Researcher: The target is a bacterial CPBP family intramembrane metalloprotease, possibly just one domain of it.

Target sequence: MVIFTPIIEELLFRHLIIHELGKKLTYGLMYIVSIVGFTYFHCTDAVSPFEAGPYFIAAVVFVIGYHFSHRNLAVPIALHMITNLIAF

Starting minibinder: SEAEKEFLLSYLDEQEEAARRELARAERMANRVIDELYEFLLDVLGPDSPPNLKFAADWRRNAKSLIAAAVEAGEAGQAEYFRELRRIVRAN

Modeller: Every structure and effect here comes from computational prediction, not from measurement.

Researcher: What does R25M+A73N do? Binder Arg25, in helix 1, has no stable target contact, and Ala73, in helix 2, grazes target Phe4.

Modeller: The pair is predicted to be neutral. Neither new side chain holds on to the target, so probably little is at stake. The starting design remains the current lead.

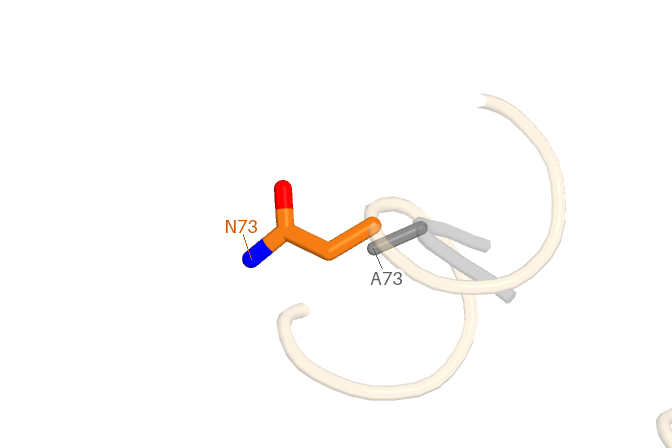
The A73N site, with no target residue near enough to draw; close-ups show old side chains in gray, new ones in orange and target residues in blue. Throughout, dashed lines are the polar contacts of just the one model drawn; the discussion ignores those that don't recur across predictions.

Researcher: And E22R+A30M, both in helix 1? Glu22 brushes target Met1 and Thr5, and Ala30 brushes target Ile8 and Leu12.

Modeller: This design is predicted to be deleterious, and its placement becomes uncertain. Methionine may crowd the space alanine occupies, though the charge reversal could also matter.

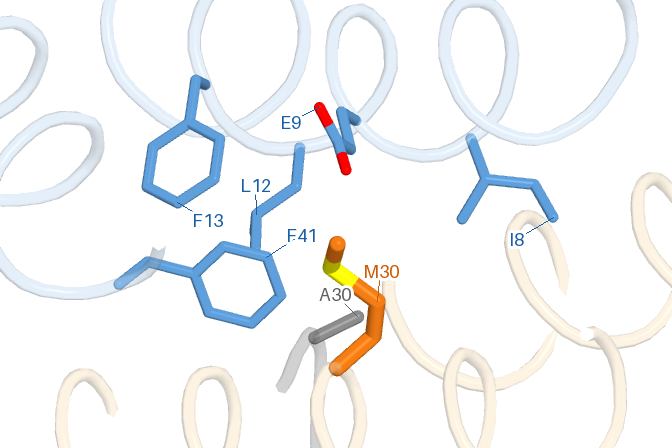
A30M with target Ile8, Glu9, Leu12, Phe13 and Phe41.

Researcher: What about G74V? Gly74, in helix 2, only skims target Phe4.

Modeller: That is predicted to be beneficial, and it becomes the current lead. Val74 packs against target Phe4 and Ile7, while binder Glu22 and Ala26 gain target Val2 and Thr5, respectively. Valine likely fills a hydrophobic gap that glycine leaves open.

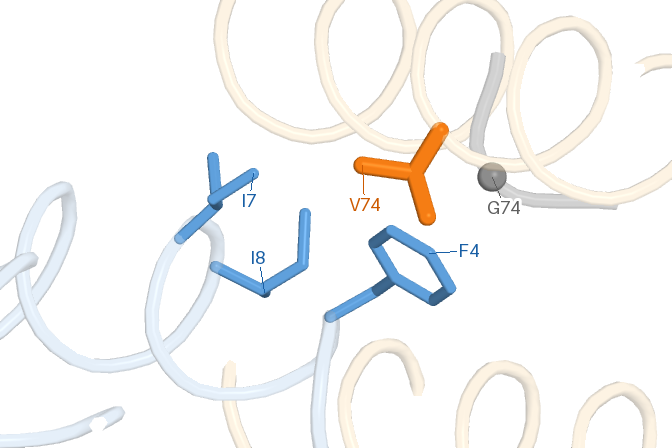
G74V with target Phe4, Ile7 and Ile8.

Researcher: How does A26E+F55L compare? Ala26 rests on target Thr5 and Ile8, and Phe55, in helix 2, on target Leu21 and Lys24.

Modeller: It is predicted to be strongly deleterious, with no reliable binding arrangement. Glutamate may put a charge against nonpolar surface and near target Glu9, while leucine offers less packing area than phenylalanine. Either could be responsible.

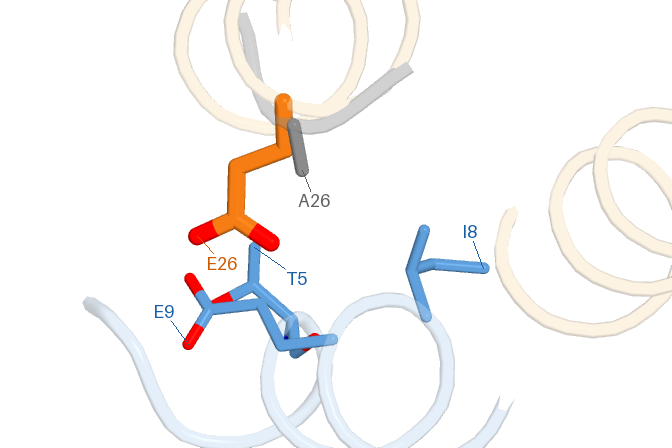
A26E, overlaid on the earlier design's pose, with target Thr5, Ile8 and Glu9.

Researcher: Take L23N+I34L, in helix 1. Leu23 lies against target Ile8, and Ile34 lightly touches target Leu12.

Modeller: Together they are predicted to be highly deleterious, leaving the binder's position unresolved. Replacing a hydrophobic contact with polar asparagine is a plausible cause, but the shape change at 34 could contribute.

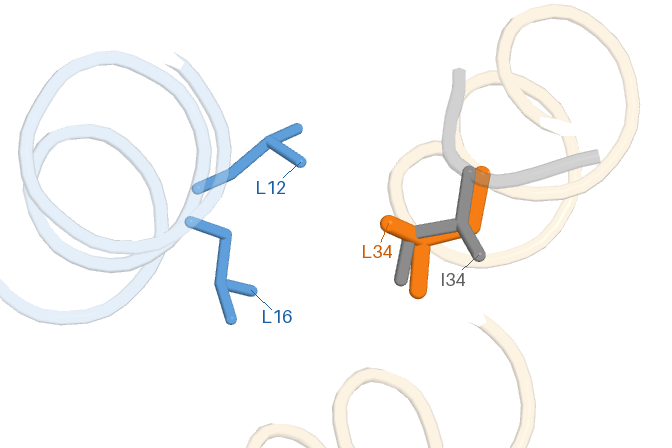
I34L with target Leu12 and Leu16.

Researcher: What happens with A70P+F82N, in helix 2? Ala70 grazes target Ile8 and Leu11, while Phe82 has no lasting target contact.

Modeller: The predicted effect is severely deleterious. Pro70 skims only target Leu11, Asn82 stays unengaged, and binder Glu22 and Ala26 lose their packing. Proline cannot donate a backbone hydrogen bond and may distort the helix; losing Phe82 might also weaken the binder's fold.

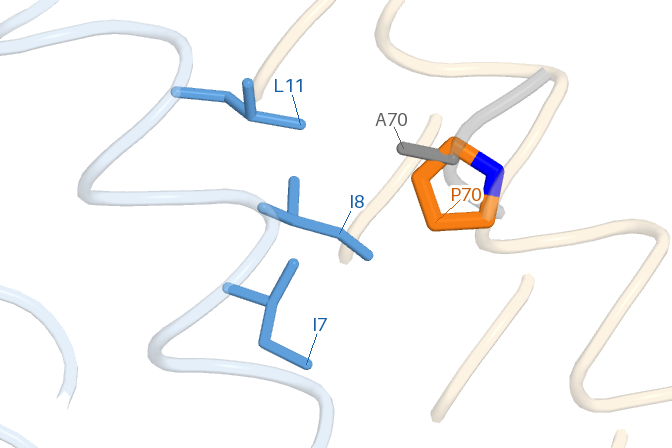
A70P with target Ile7, Ile8 and Leu11.

Researcher: Consider A26V+W59F. Ala26 meets target Thr5 and Ile8. Trp59, in helix 2, packs on target Leu16 and Leu21 and hydrogen-bonds to the Leu16 backbone.

Modeller: The combination is predicted to be beneficial and takes over as the current lead. Both positions keep their packing partners, although the hydrogen bond goes. Binder Leu23, Leu37 and Phe40 gain target Thr5, Leu21 and Leu25, respectively, while binder Arg32 loses target Phe41 and binder Val33 loses target Phe13. The helices may settle into a better hydrophobic fit, but neither mutation can be credited alone.

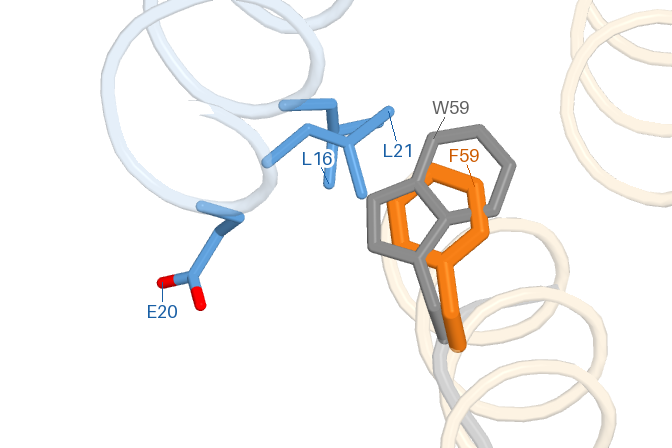
W59F with target Leu16, Glu20 and Leu21.

Researcher: And Y81I? Tyr81, in helix 2, leans on target Phe4.

Modeller: That is predicted to be neutral. Ile81 still packs there, although binder Leu23 loses target Thr5 and binder Val74 loses target Ile8. An aromatic ring seems unnecessary at 81.

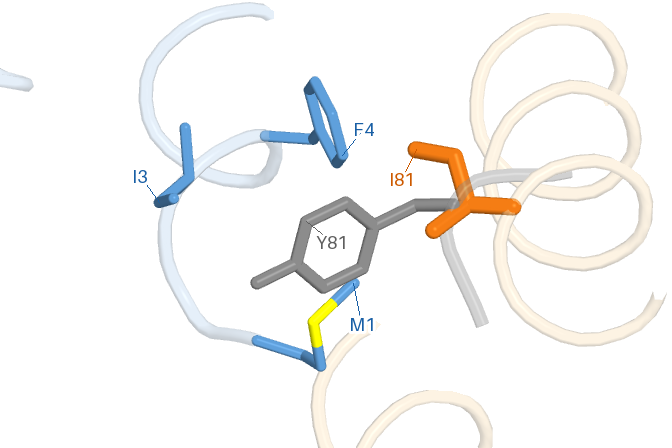
Y81I with target Met1, Ile3 and Phe4.

Researcher: What of F55V+I67V? Phe55 covers target Leu21 and Lys24, and Ile67, in helix 2, contacts target Ile8, Leu11 and Leu16.

Modeller: This one is predicted to be strongly deleterious. Val55 keeps only target Lys24, and Val67 scarcely reaches its partners. Binder Leu41 gains target Leu25, but binder Leu45 loses its packing and Phe59 loses target Leu16. The shorter side chains probably leave the interface underfilled.

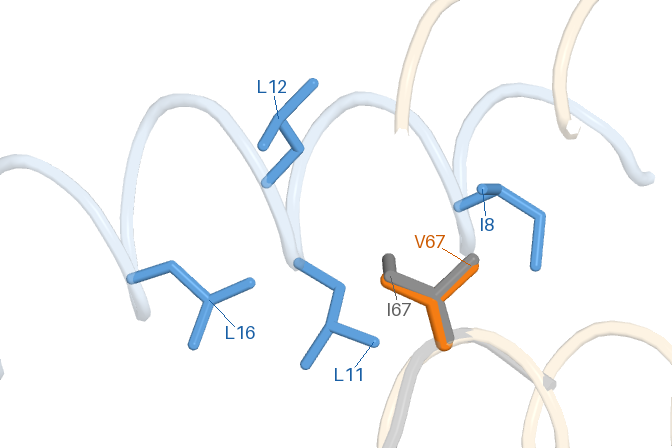
I67V with target Ile8, Leu11, Leu12 and Leu16.

Researcher: How about E4A+D43R? Neither Glu4 nor Asp43, both in helix 1, steadily touches the target.

Modeller: The changes are predicted to be neutral. The replacements make no steady contact either, presumably why the shift in charge matters so little.

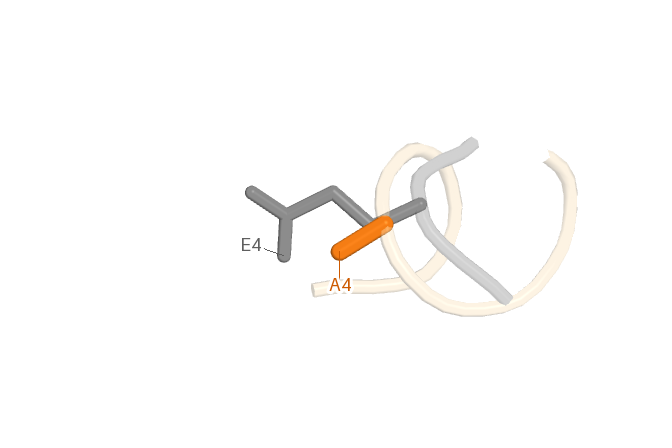
The E4A site, with no target residue close enough to draw.

Researcher: What does Q78M do? Gln78, in helix 2, sits against target Phe4.

Modeller: It is predicted to be deleterious. Met78 still packs on that ring, and binder Leu23 loses target Thr5. The neutral Y81I design loses that contact too, so the contacts don't explain the drop.

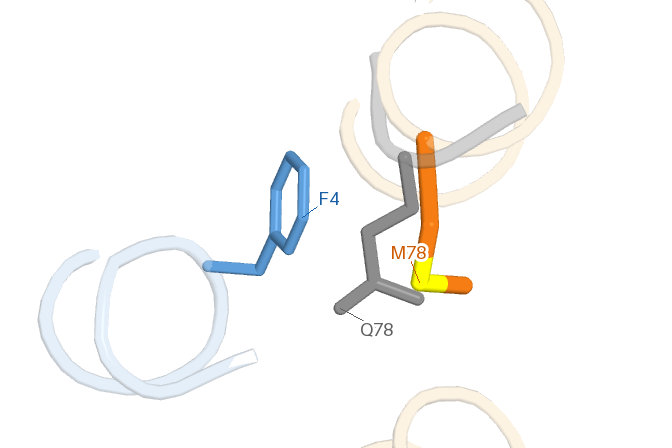
Q78M with target Phe4.

Researcher: And A63V? Ala63, in helix 2, packs against target Leu16.

Modeller: Valine there is predicted to be severely deleterious. It keeps the contact, but binder Phe59 and Ile67 both lose target Leu16, and binder Leu23 loses target Thr5. The branched side chain may prop the helices apart where alanine lets them close.

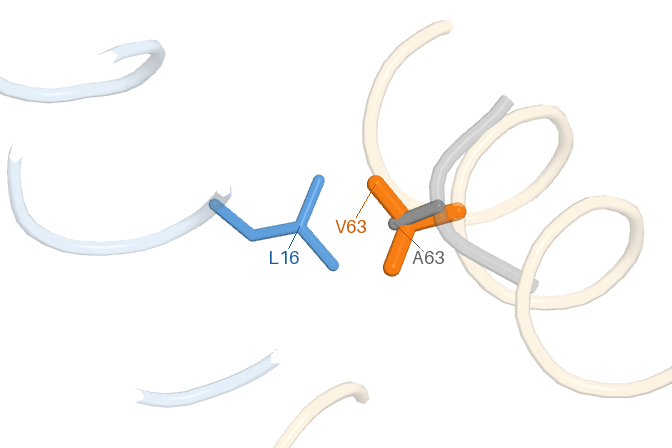
A63V with target Leu16.

Researcher: Take V26H+N52Y. Val26 packs on target Thr5 and Ile8, and Asn52, in helix 2, just reaches target Lys24.

Modeller: The pair is predicted to be deleterious. His26 keeps target Thr5 and hydrogen-bonds to target Glu9 but gives up Ile8, while Tyr52 finds no stable partner. Binder Leu23, Phe40 and Leu41 also lose packing. The new hydrogen bond apparently cannot repay the lost hydrophobic contact.

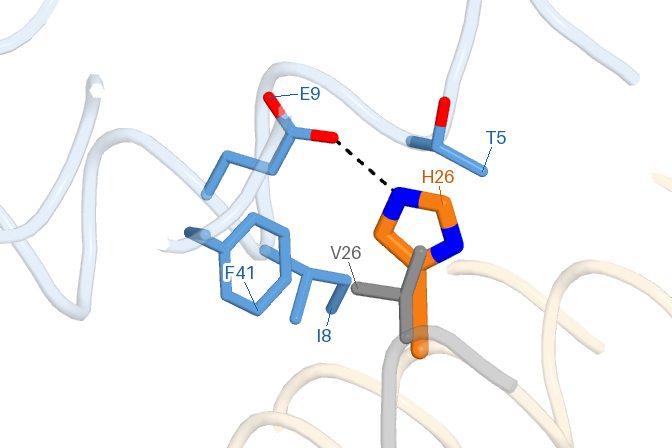
V26H with target Thr5, Ile8, Glu9 and Phe41.

Researcher: What about A63T, at the alanine resting on target Leu16?

Modeller: It is predicted to be strongly deleterious. Thr63 touches that leucine, and binder Phe40 gains target Met30, but binder Phe59 again loses Leu16. Threonine branches like valine, which suggests that shape matters more than polarity here.

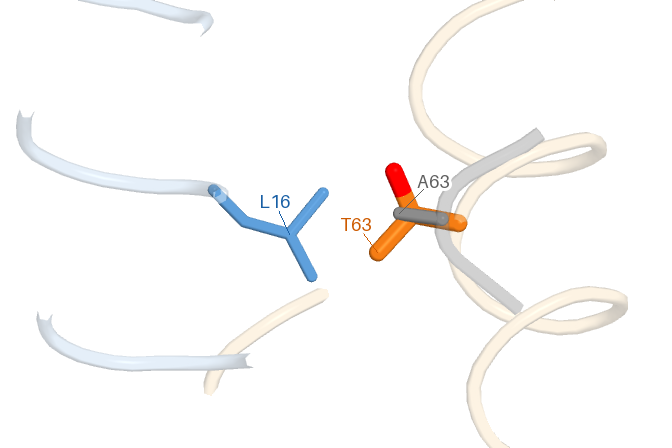
A63T with target Leu16.

Researcher: How does A30W+N52H fare? Ala30 brushes target Leu12, and Asn52 brushes target Lys24.

Modeller: The design is predicted to be highly deleterious, and no dependable pose emerges. As with methionine, position 30 may lack room for a large side chain, though neither substitution appears on its own.

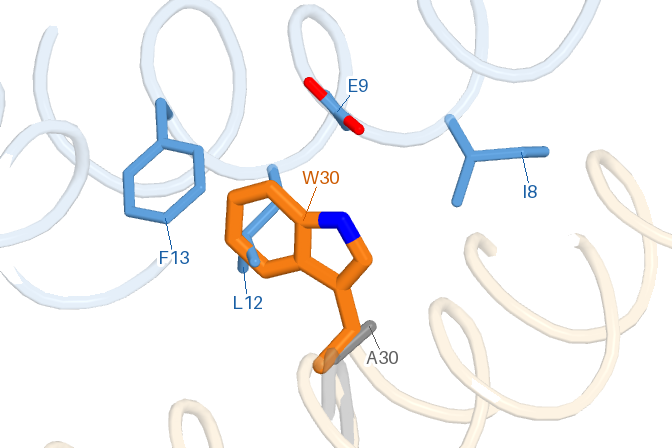
A30W, overlaid on the earlier design's pose, with target Ile8, Glu9, Leu12 and Phe13.

Researcher: Consider F55L+A63G. Phe55 lies on target Leu21 and Lys24, and Ala63 on target Leu16.

Modeller: Those mutations are predicted to be deleterious. Leu55 retains only target Lys24, Gly63 hardly touches target Leu16, and binder Phe40 and Leu45 lose their packing. Leucine seems too short to replace the ring, and glycine may remove a useful methyl group while loosening the helix.

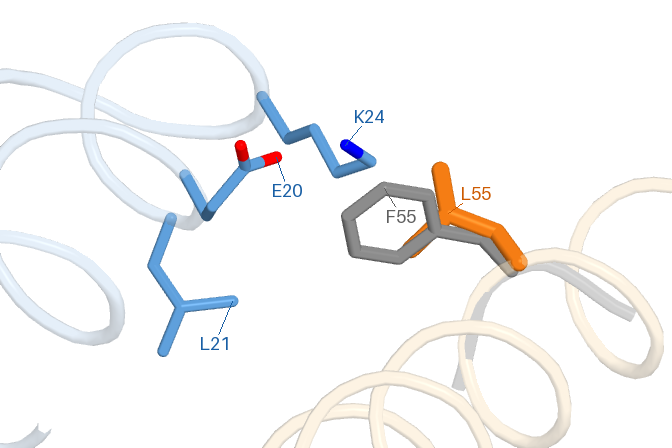
F55L with target Glu20, Leu21 and Lys24.

Researcher: And E22L+F59M? Glu22 grazes target Thr5, while Phe59 packs on target Leu16 and Leu21.

Modeller: The result is predicted to be strongly deleterious. Leu22 packs on target Val2 and Thr5, but Met59 loses target Leu21, and binder Leu23, Ile67 and Val71 each shed a contact. A flexible methionine may bridge the target's leucines less well than an aromatic ring, though Leu22 could share the blame.

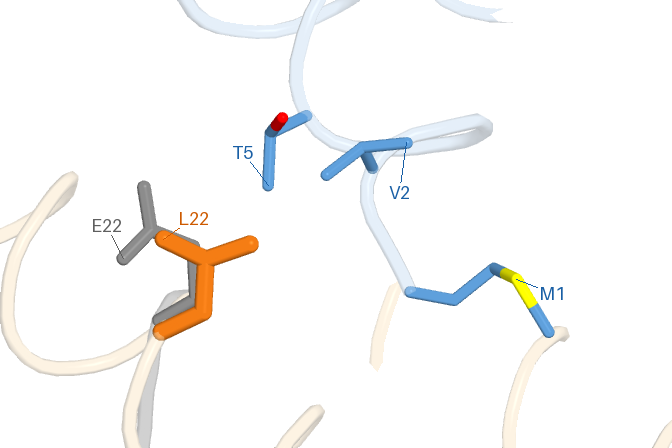
E22L with target Met1, Val2 and Thr5.

Researcher: What happens with Y81W, at the tyrosine against target Phe4?

Modeller: The swap is predicted to be neutral. Trp81 keeps target Phe4 and adds target Met1. Since isoleucine is also tolerated, this edge of the interface seems to accept varied hydrophobic shapes.

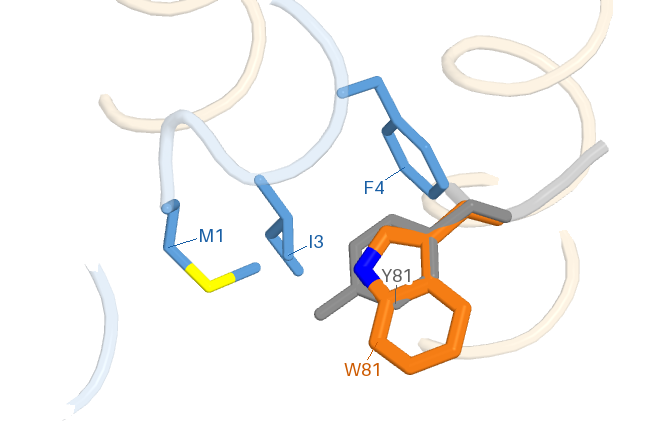
Y81W with target Met1, Ile3 and Phe4.

Researcher: What about E36L+A79P? Neither Glu36, in helix 1, nor Ala79, in helix 2, holds a steady target contact.

Modeller: This design is predicted to be beneficial and becomes the current lead. Leu36 lightly touches target Phe41, and Pro79 has no stable target partner. Binder Gln15 gains a hydrogen bond to the backbone of target Met1, while binder Val74 loses target Ile7 and Ile8. Leucine may suit the nearby ring better than glutamate, or proline may reshape its helix, but the contacts don't settle it.

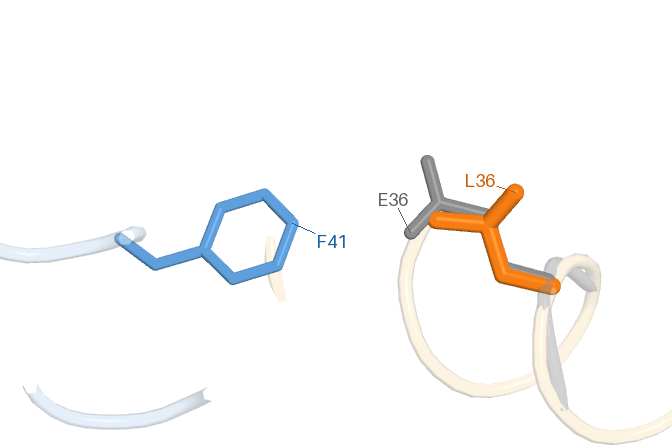
E36L with target Phe41.

Researcher: Which design is best overall?

Modeller: That one, carrying A26V, E36L, W59F, G74V and A79P. It is predicted to be far better than the start, with a confidently modelled interface.

Final sequence: SEAEKEFLLSYLDEQEEAARRELARVERMANRVIDLLYEFLLDVLGPDSPPNLKFAADFRRNAKSLIAAAVEAVEAGQPEYFRELRRIVRAN

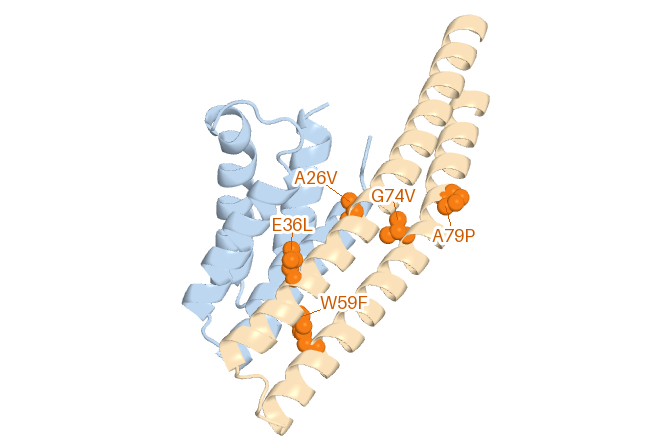
The final complex, with the target in pale blue, the binder in pale orange and side chains that differ from the start as orange spheres.

Researcher: So what does this target want from a binder?

Modeller: The predictions favor closely fitted hydrophobic side chains along both helices. In helix 1, binder Leu23 and Val26 cover the target's Thr5 and Ile8 patch, Met29 and Val33 meet target Leu12 and Phe41, and Leu37, Phe40, Leu41 and Leu45 line the target's surface from Ile17 to Leu25.

In helix 2, they favor phenylalanines at 55 and 59 against target Leu21, alanine at 63 against target Leu16, and isoleucine at 67 reaching target Ile8 and Leu16. Target Phe4 is best served by binder Val74 and Gln78, with latitude at 81.

The clearest thing to avoid is a branched side chain at binder position 63. With less certainty, because the mutations come in pairs, the predictions also disfavor bulk at 30, polar or charged residues at 23 and 26, smaller side chains at 55, 63 and 67, methionine at 59, and proline at 70.